# Fitting an antibody to a LysR-type helix-turn-helix domain

The target was an HTH LysR-type domain-containing protein from Pseudomonadota, and the sequence used may represent just one of its domains. LysR-type proteins are a widespread family of bacterial transcription regulators.

The site was mostly helical, with adjoining loops and strands. Its surface mixed positively charged lysines and arginines with aromatic and aliphatic side chains.

Target sequence: MSDKRLLVFYTVAKVLSFTKAAKKLHMTQPAVTFQVRQLEEKFDLKLFDRKQNRIYLTEAGQKAFYYADKIFNLNNEMQHELKILSDEQNTSINLGGSTTVAQYLLPLLLKGFLKEYPF

The binder was an antibody Fv, made of heavy-chain and light-chain variable domains.

Starting design: VH: EVQLVESGGGLVQPGGSLRLSCVASGLTLSGYYLSWVRQAPGKGLEWVSAISDEGNATYYSDSVKGRFTISRDSSMNTLYLQMDSLRVEDTAVYFCAREGDDDDDDDGTYYGTLAYWGQGTLVTVSS VL: QSVVTQPPSVSAAPGQKVTISCSGGSFGLEFGSFSWYQQLPGTAPKLLIYDDDERPSGIPDRFSGSKSGTSATLDITGLQTGDEADYYCGTGDGATQRYVFGGGTKLTVL

Here is the predicted structure of the unmutated complex.
Amino acid sequence: MSDKRLLVFYTVAKVLSFTKAAKKLHMTQPAVTFQVRQLEEKFDLKLFDRKQNRIYLTEAGQKAFYYADKIFNLNNEMQHELKILSDEQNTSINLGGSTTVAQYLLPLLLKGFLKEYPF
Amino acid sequence: EVQLVESGGGLVQPGGSLRLSCVASGLTLSGYYLSWVRQAPGKGLEWVSAISDEGNATYYSDSVKGRFTISRDSSMNTLYLQMDSLRVEDTAVYFCAREGDDDDDDDGTYYGTLAYWGQGTLVTVSS
Amino acid sequence: QSVVTQPPSVSAAPGQKVTISCSGGSFGLEFGSFSWYQQLPGTAPKLLIYDDDERPSGIPDRFSGSKSGTSATLDITGLQTGDEADYYCGTGDGATQRYVFGGGTKLTVL
Repeated sequence: MSDKRLLVFYTVAKVLSFTKAAKKLHMTQPAVTFQVRQLEEKFDLKLFDRKQNRIYLTEAGQKAFYYADKIFNLNNEMQHELKILSDEQNTSINLGGSTTVAQYLLPLLLKGFLKEYPF
Repeated sequence: EVQLVESGGGLVQPGGSLRLSCVASGLTLSGYYLSWVRQAPGKGLEWVSAISDEGNATYYSDSVKGRFTISRDSSMNTLYLQMDSLRVEDTAVYFCAREGDDDDDDDGTYYGTLAYWGQGTLVTVSS
Repeated sequence: QSVVTQPPSVSAAPGQKVTISCSGGSFGLEFGSFSWYQQLPGTAPKLLIYDDDERPSGIPDRFSGSKSGTSATLDITGLQTGDEADYYCGTGDGATQRYVFGGGTKLTVL
């Protein structure tokens, strides 16, 4: 669940609203607040400050967002590149040899992905 | 009646300076993020700068960072843009904009939109 | 140069429907919010849609927005000659406070 905590934090930072982040993530607002709080407790740092009806990132929150943004964009880039390879295998000729590469490569990548994004 | 009125535009030589003002009436600027957006002749919209509700944080596009300074005066309900080291590519209509009001009571202030706009002031940088 | 891409132009007859797309490839755009702006000739932009699909007071319901992944869409039904304008999508980043506009789409009503 630690990967979900980082995504929840990232989304709250993007929209600066726990309620709007909850809508985007298909979560309840209390669940969003809980995930952010768990991340803050893990590092013993506040990531958001709530002042006069507005939230904003703390210094720690700005650093956390900088790295979270890079992590998620690199993951997205990796998935895009692997999608291209999968599509080339499917179009290269009639499935046989292409599925062999996908069968070996996909389990290794999926294992790395599950380590980063557990259920 | 809600109005944002920009002023201070004009003709200036490259390397020169201008100071833009944006005065609001019928609309409170205090407590809201404020932005400058520009539009070069025949071109699209380009975000230039923003300032936080308290004025303690300022943000700039890479194209103007180090040359432009955004500021605000809450007592005068006014936003400013000091533009230094002007270049020909800074030629544009400059719009003042304010974020929207909170559309519910979840976290207070609404973010992520430019809800109120002035009519713009033209800055021409030419020799 | 824009991270967000729009078609440069669209056209349709009065009474018809038009769809304007706004897309990018960045992961962060999926979790951000999109707004749509109408700019009539010689005027300032006006907010049409915020938070992907919300209309401010005074915007008729023939303007509608939607979002799927990193792609946002503005639909305009019942086209009127007065809808002839440039349309911009925009998205802000709450963490960096940066804002970006799409390149704009010119709507022509034939």

Every structure and outcome here came from a predictive calculation, and nothing was measured at the bench. A script chose the substitutions, and each trial was built on and compared with the best design so far, called the reference. Residues are numbered sequentially along each chain, without a standard antibody numbering scheme.

## The heavy chain beside target R54

Trial 1 changed T to K at heavy-chain position 109, in CDR-H3, and the calculation favored it. The threonine had formed a hydrogen bond with target R54. The lysine lay against that arginine instead, bringing two positive charges close together, while heavy-chain Y111 gained a contact with target L16.

Like charges normally repel, but the added packing may have outweighed that cost. Heavy-chain D53 and E99, both paired with R54 in the starting design, may also have softened the repulsion. The design with K109 became the reference.

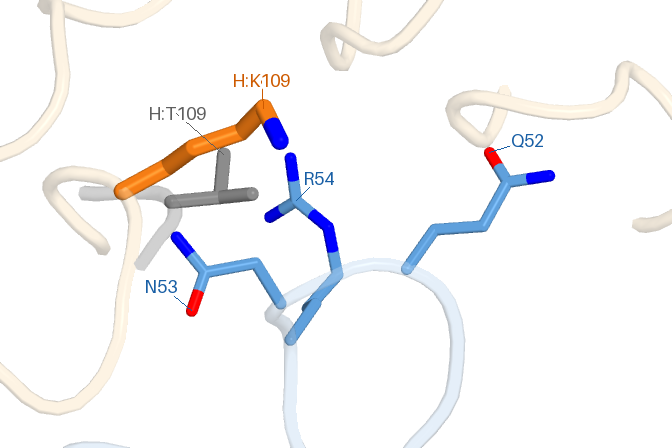
T to K at heavy-chain position 109, with the old side chain in gray, the new one in orange, and target Q52, N53 and R54 in blue. These views use one predicted model apiece and draw its polar contacts as dashes; the description keeps to bonds found in a majority of the models.

## CDR-H1, CDR-L1 and CDR-L2

Trial 2 combined Y to F at heavy-chain position 33 with G to L at light-chain position 32, and the predicted effect was strongly negative. In the reference, heavy-chain Y33 rested against target R54, and the backbone of light-chain G32 hydrogen-bonded to target K24. The variant docked differently, with the phenylalanine on target T28 and the leucine on target Q29 and P30. This trial alone could not divide the blame, and neither substitution was kept.

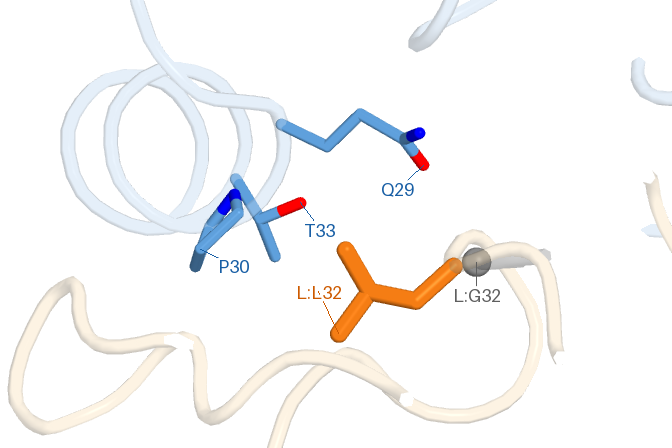
G to L at light-chain position 32 near target Q29, P30 and T33, with the old binder superimposed on the new pose.

In trial 3, G to L at light-chain position 32 was made alone and was predicted to weaken binding greatly. Where the glycine had held its backbone against target K24, no dependable contacts could be assigned to the leucine, because the antibody's placement was uncertain. Glycine needs little room and allows backbone angles that other residues resist, and either property might have mattered here. G32 stayed.

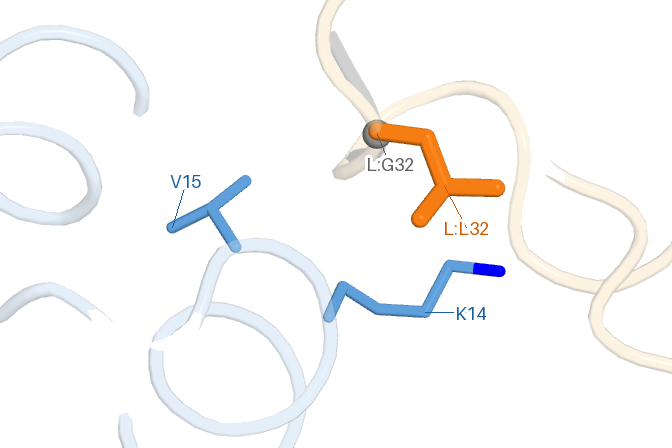
G to L at light-chain position 32 near target K14 and V15, with the variant superimposed on the earlier design's pose.

Trial 4 isolated Y to F at heavy-chain position 33, which was computed to be unfavorable. The tyrosine's contact with target R54 disappeared, the phenylalanine found no consistent partner, and the antibody adopted another pose. Since these side chains differ only by a hydroxyl, that group may have helped position the ring in its polar surroundings, although no hydrogen bond from it to the target was evident. The reference kept its tyrosine.

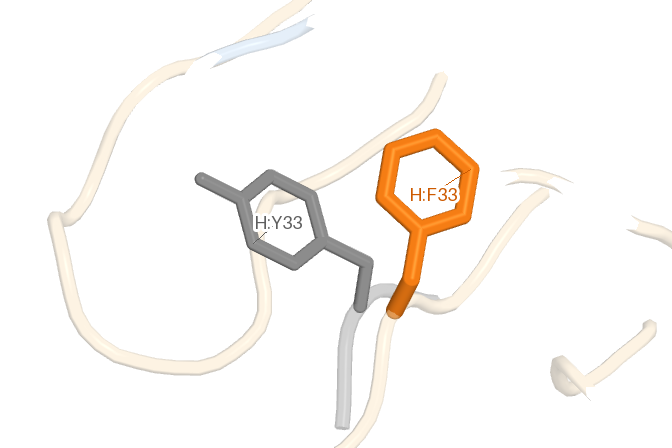
Y to F at heavy-chain position 33, with the old binder superimposed on the new pose and no target residue close enough to draw.

Trial 5 paired Y to F at heavy-chain position 33 with E to K at light-chain position 54, and the pair was predicted to be deleterious. The pose changed again, and neither new residue held a stable contact. Both the tyrosine's packing on target R54 and the glutamate's salt bridge to target K23 were lost. A lysine is a poor partner for another lysine, but the heavy-chain substitution was already unfavorable alone, so the cost of reversing the charge remained unknown. Both were discarded.

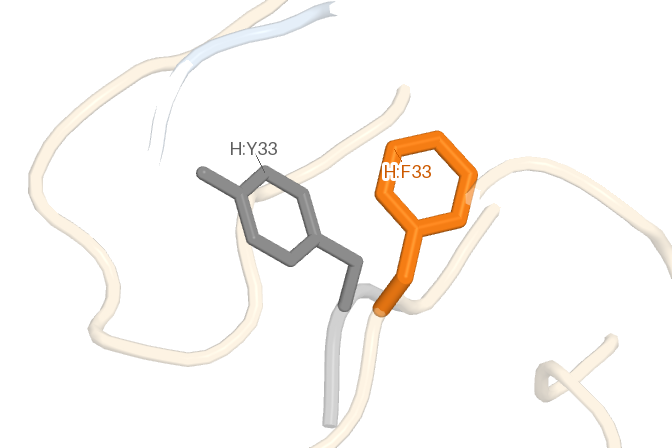
Y to F at heavy-chain position 33 in the paired variant, with the old binder overlaid on the new pose and no target residue within drawing range.

## The light chain against the helices

The calculation was next applied to G to W at light-chain position 94, and it strongly disfavored this trial 6 variant. The glycine, in CDR-L3, had made a backbone-to-backbone hydrogen bond with target K14, whereas the tryptophan only grazed target L16. Light-chain A95 also lost its backbone bond to target A13, and light-chain D53 lost its salt bridge to target K23. Backbone pairing requires a close approach, which the bulky ring probably prevented. The reference was unchanged.

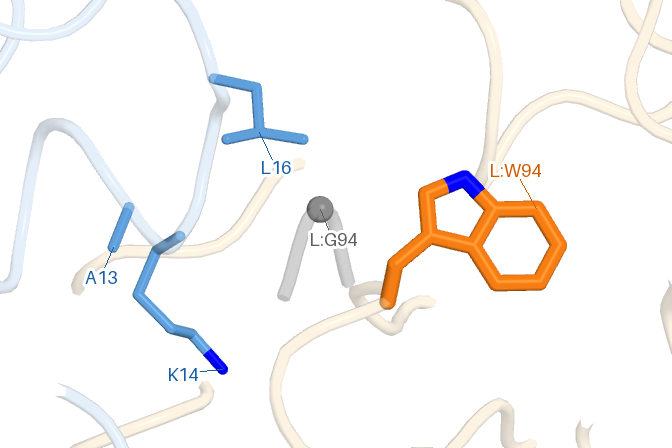
G to W at light-chain position 94, shown with target A13, K14 and L16.

For trial 7, G to Y at light-chain position 32, the predicted effect was large and negative. The tyrosine preserved the backbone bond to target K24 and added packing and a hydrogen bond with target K14. Elsewhere, heavy-chain E54 gained a hydrogen bond to target Q52, but heavy-chain Y111 left target L16 and light-chain E54 lost its salt bridge to target K23.

These mixed changes did not readily explain so large a penalty. Together with the leucine result, they suggested that this position tolerated bulk poorly, even when the side chain found partners. Glycine was retained.

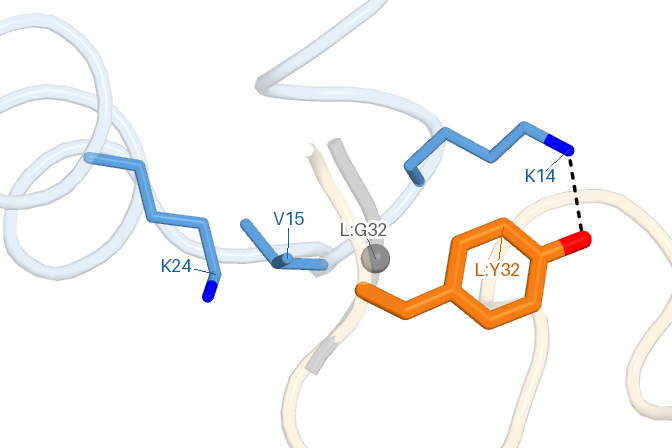
G to Y at light-chain position 32, shown with target K14, V15 and K24.

Trial 8 changed A to V at light-chain position 95 and was computed to be highly unfavorable. The alanine had touched target F65 while its backbone bonded to that of target A13. Valine packed against target A13, L57 and F65 but lost the backbone bond, and heavy-chain D53 lost a hydrogen bond to target Y56. Although the surroundings were hydrophobic, the branched side chain may have disturbed the alignment of the backbones. Alanine stayed.

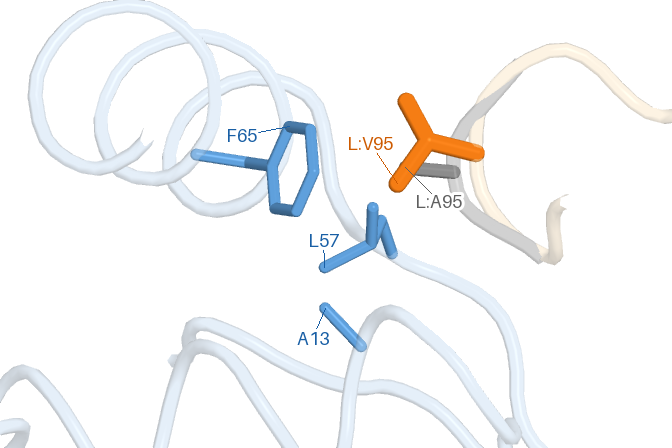
A to V at light-chain position 95, beside target A13, L57 and F65.

Trial 9, F to L at light-chain position 27 in CDR-L1, was predicted to weaken binding. The phenylalanine had spanned target Y10, F72 and N76, while the leucine reached only F72. Hydrophobic character alone seemed insufficient, as a broad, flat ring could cover more of this partly aromatic surface. The substitution was dropped.

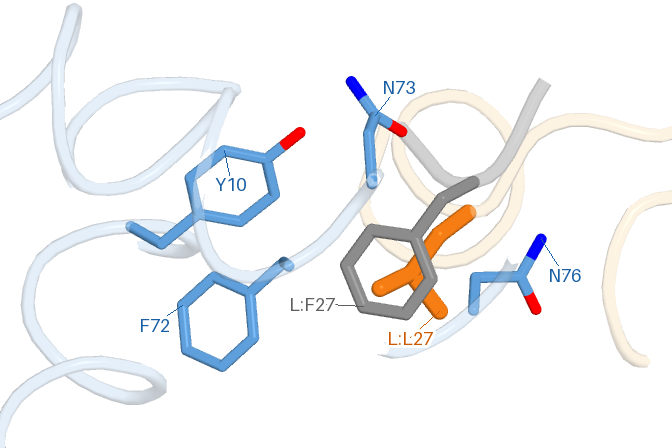
F to L at light-chain position 27, with target Y10, F72, N73 and N76.

## The heavy-chain loops and their light-chain partners

Trial 10 brought together D to Q at heavy-chain position 107 and G to M at light-chain position 94, a combination predicted to be strongly deleterious. The aspartate had sat against target S17 and hydrogen-bonded to the backbone of target F18, at the start of a helix, where negative charge is often well accommodated. The glycine had paired with the backbone of target K14.

The variant could not be placed reliably, leaving its contacts unknown. Bulk at light-chain position 94 was a plausible cause, given trial 6, but the two effects were not separated. Neither substitution was carried forward.

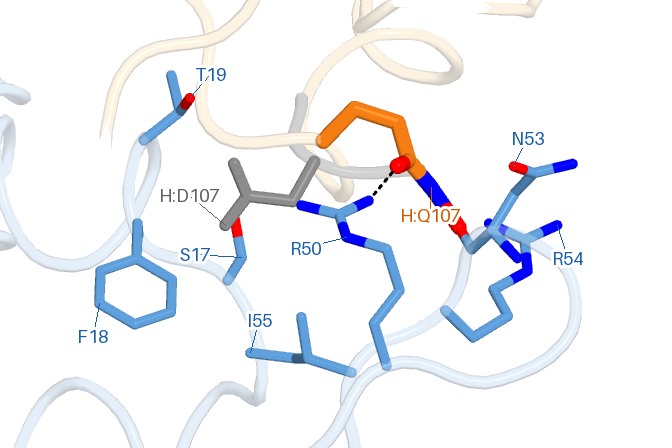
D to Q at heavy-chain position 107, with target residues including S17, F18, T19 and I55.

In trial 11, D to Y at heavy-chain position 53 was strongly disfavored by the calculation. This CDR-H2 aspartate had packed against target R54, formed a salt bridge with it and hydrogen-bonded to target Y56. Tyrosine preserved only the packing, and heavy-chain Y111 lost contact with target L16. The missing negative charge was a likely cause, though the larger side chain may have contributed. The aspartate remained.

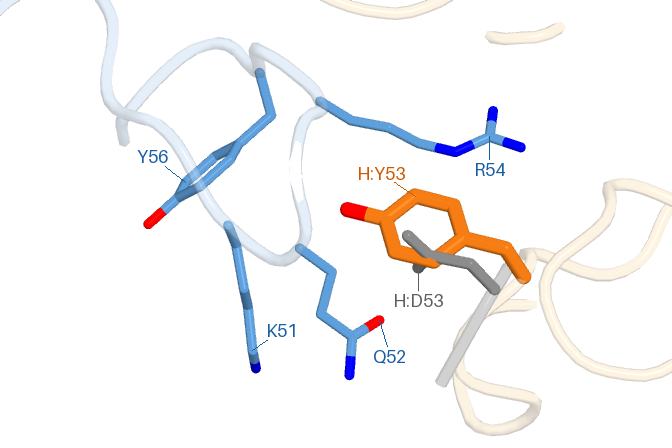
D to Y at heavy-chain position 53, near target K51, Q52, R54 and Y56.

Trial 12 made two heavy-chain substitutions, E to G at position 54 and Y to T at position 111, and was predicted to be roughly neutral. Glycine gave up the glutamate's packing and salt bridge with target K51. Threonine only brushed target K20, whereas the tyrosine had rested on target L16.

Other changes may have compensated. Heavy-chain Y110 took over the L16 contact and made a backbone hydrogen bond to target K20, light-chain F27 made one to target N73, and the charge of heavy-chain K109 no longer sat close to target R54. With no clear gain, the reference stood.

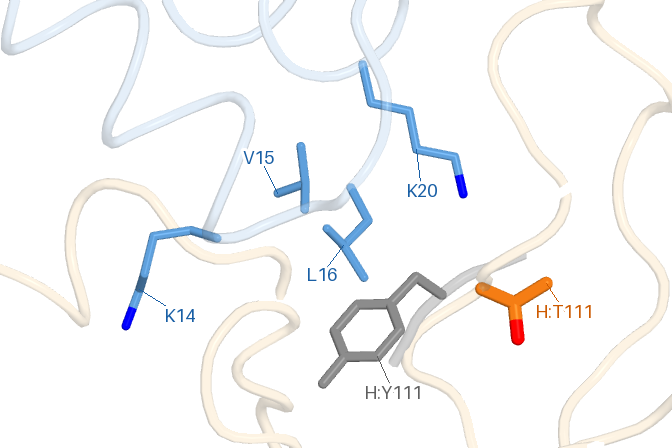
Y to T at heavy-chain position 111, with target K14, V15, L16 and K20.

Trial 13 combined G to L at heavy-chain position 112 with S to L at light-chain position 33, and was predicted to strengthen binding. The glycine had lacked a consistent target contact, and its replacement lightly touched target K14 and V15. The serine had only skimmed target V15 and K24, while its replacement packed against V15, K20 and K24.

Lysines have long hydrocarbon stems, so a leucine can find nonpolar contact among them. The light-chain leucine made the more substantial contacts, but neither substitution was tested alone. Both entered the reference.

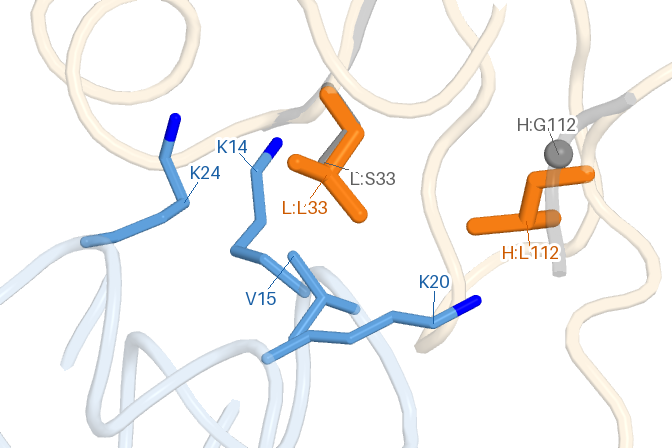
S to L at light-chain position 33 and G to L at heavy-chain position 112, with target K14, V15, K20 and K24.

Trial 14 changed L to F at heavy-chain position 29, and the predicted effect was about neutral. Neither side chain engaged the target consistently, which probably explained the indifference. Heavy-chain D53 lost its hydrogen bond to target Y56 without an evident penalty. The substitution was not adopted.

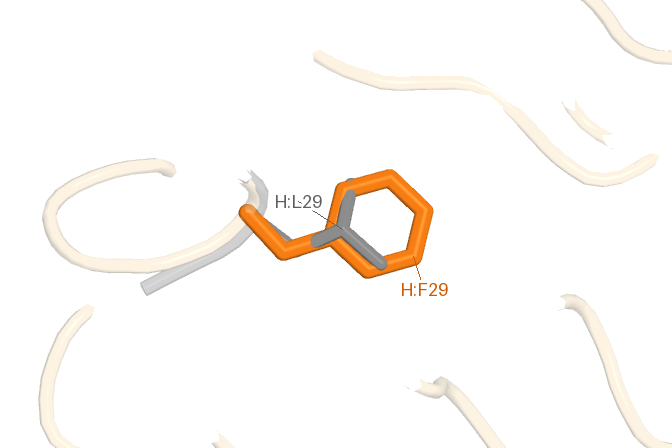
L to F at heavy-chain position 29, with no target residue near enough to be shown.

## The interface as a whole

The best design came from trial 13. It carried T to K at heavy-chain position 109, G to L at heavy-chain position 112, and S to L at light-chain position 33. The calculation strongly favored it over the start, although confidence in its modelled interface was moderate.

Final design: VH: EVQLVESGGGLVQPGGSLRLSCVASGLTLSGYYLSWVRQAPGKGLEWVSAISDEGNATYYSDSVKGRFTISRDSSMNTLYLQMDSLRVEDTAVYFCAREGDDDDDDDGKYYLTLAYWGQGTLVTVSS VL: QSVVTQPPSVSAAPGQKVTISCSGGSFGLEFGLFSWYQQLPGTAPKLLIYDDDERPSGIPDRFSGSKSGTSATLDITGLQTGDEADYYCGTGDGATQRYVFGGGTKLTVL

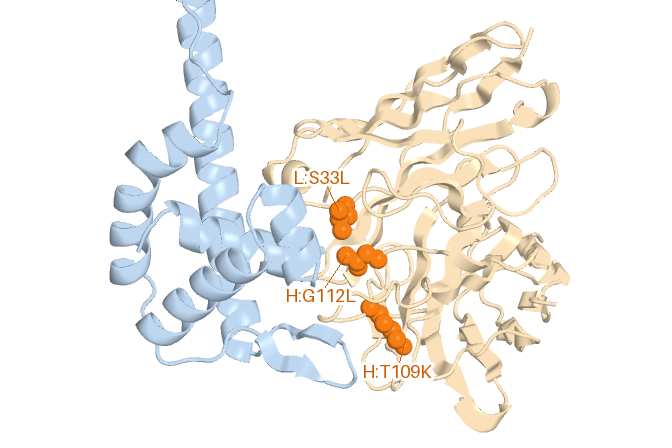
The final complex, with the target in pale blue, the binder in pale orange, and side chains that differ from the start as orange spheres.

Around target R54, the predictions favored aspartate at heavy-chain position 53, tyrosine at 33 and lysine at 109, with heavy-chain E99 supplying another salt bridge. Heavy-chain D107 met the helix start at target F18, and light-chain acidic residues at positions 51 to 54 and 93 paired with target lysines, though none of these was tested individually.

Along the helices, the predictions favored an aromatic ring at light-chain position 27 and the pair of leucines near target V15. They also favored small residues wherever the light-chain backbone bonded to the target: G32, G94 and A95. The changes to avoid, by these calculations, were enlarging those residues, shrinking light-chain F27, and removing the heavy-chain D53 charge or Y33 hydroxyl beside target R54.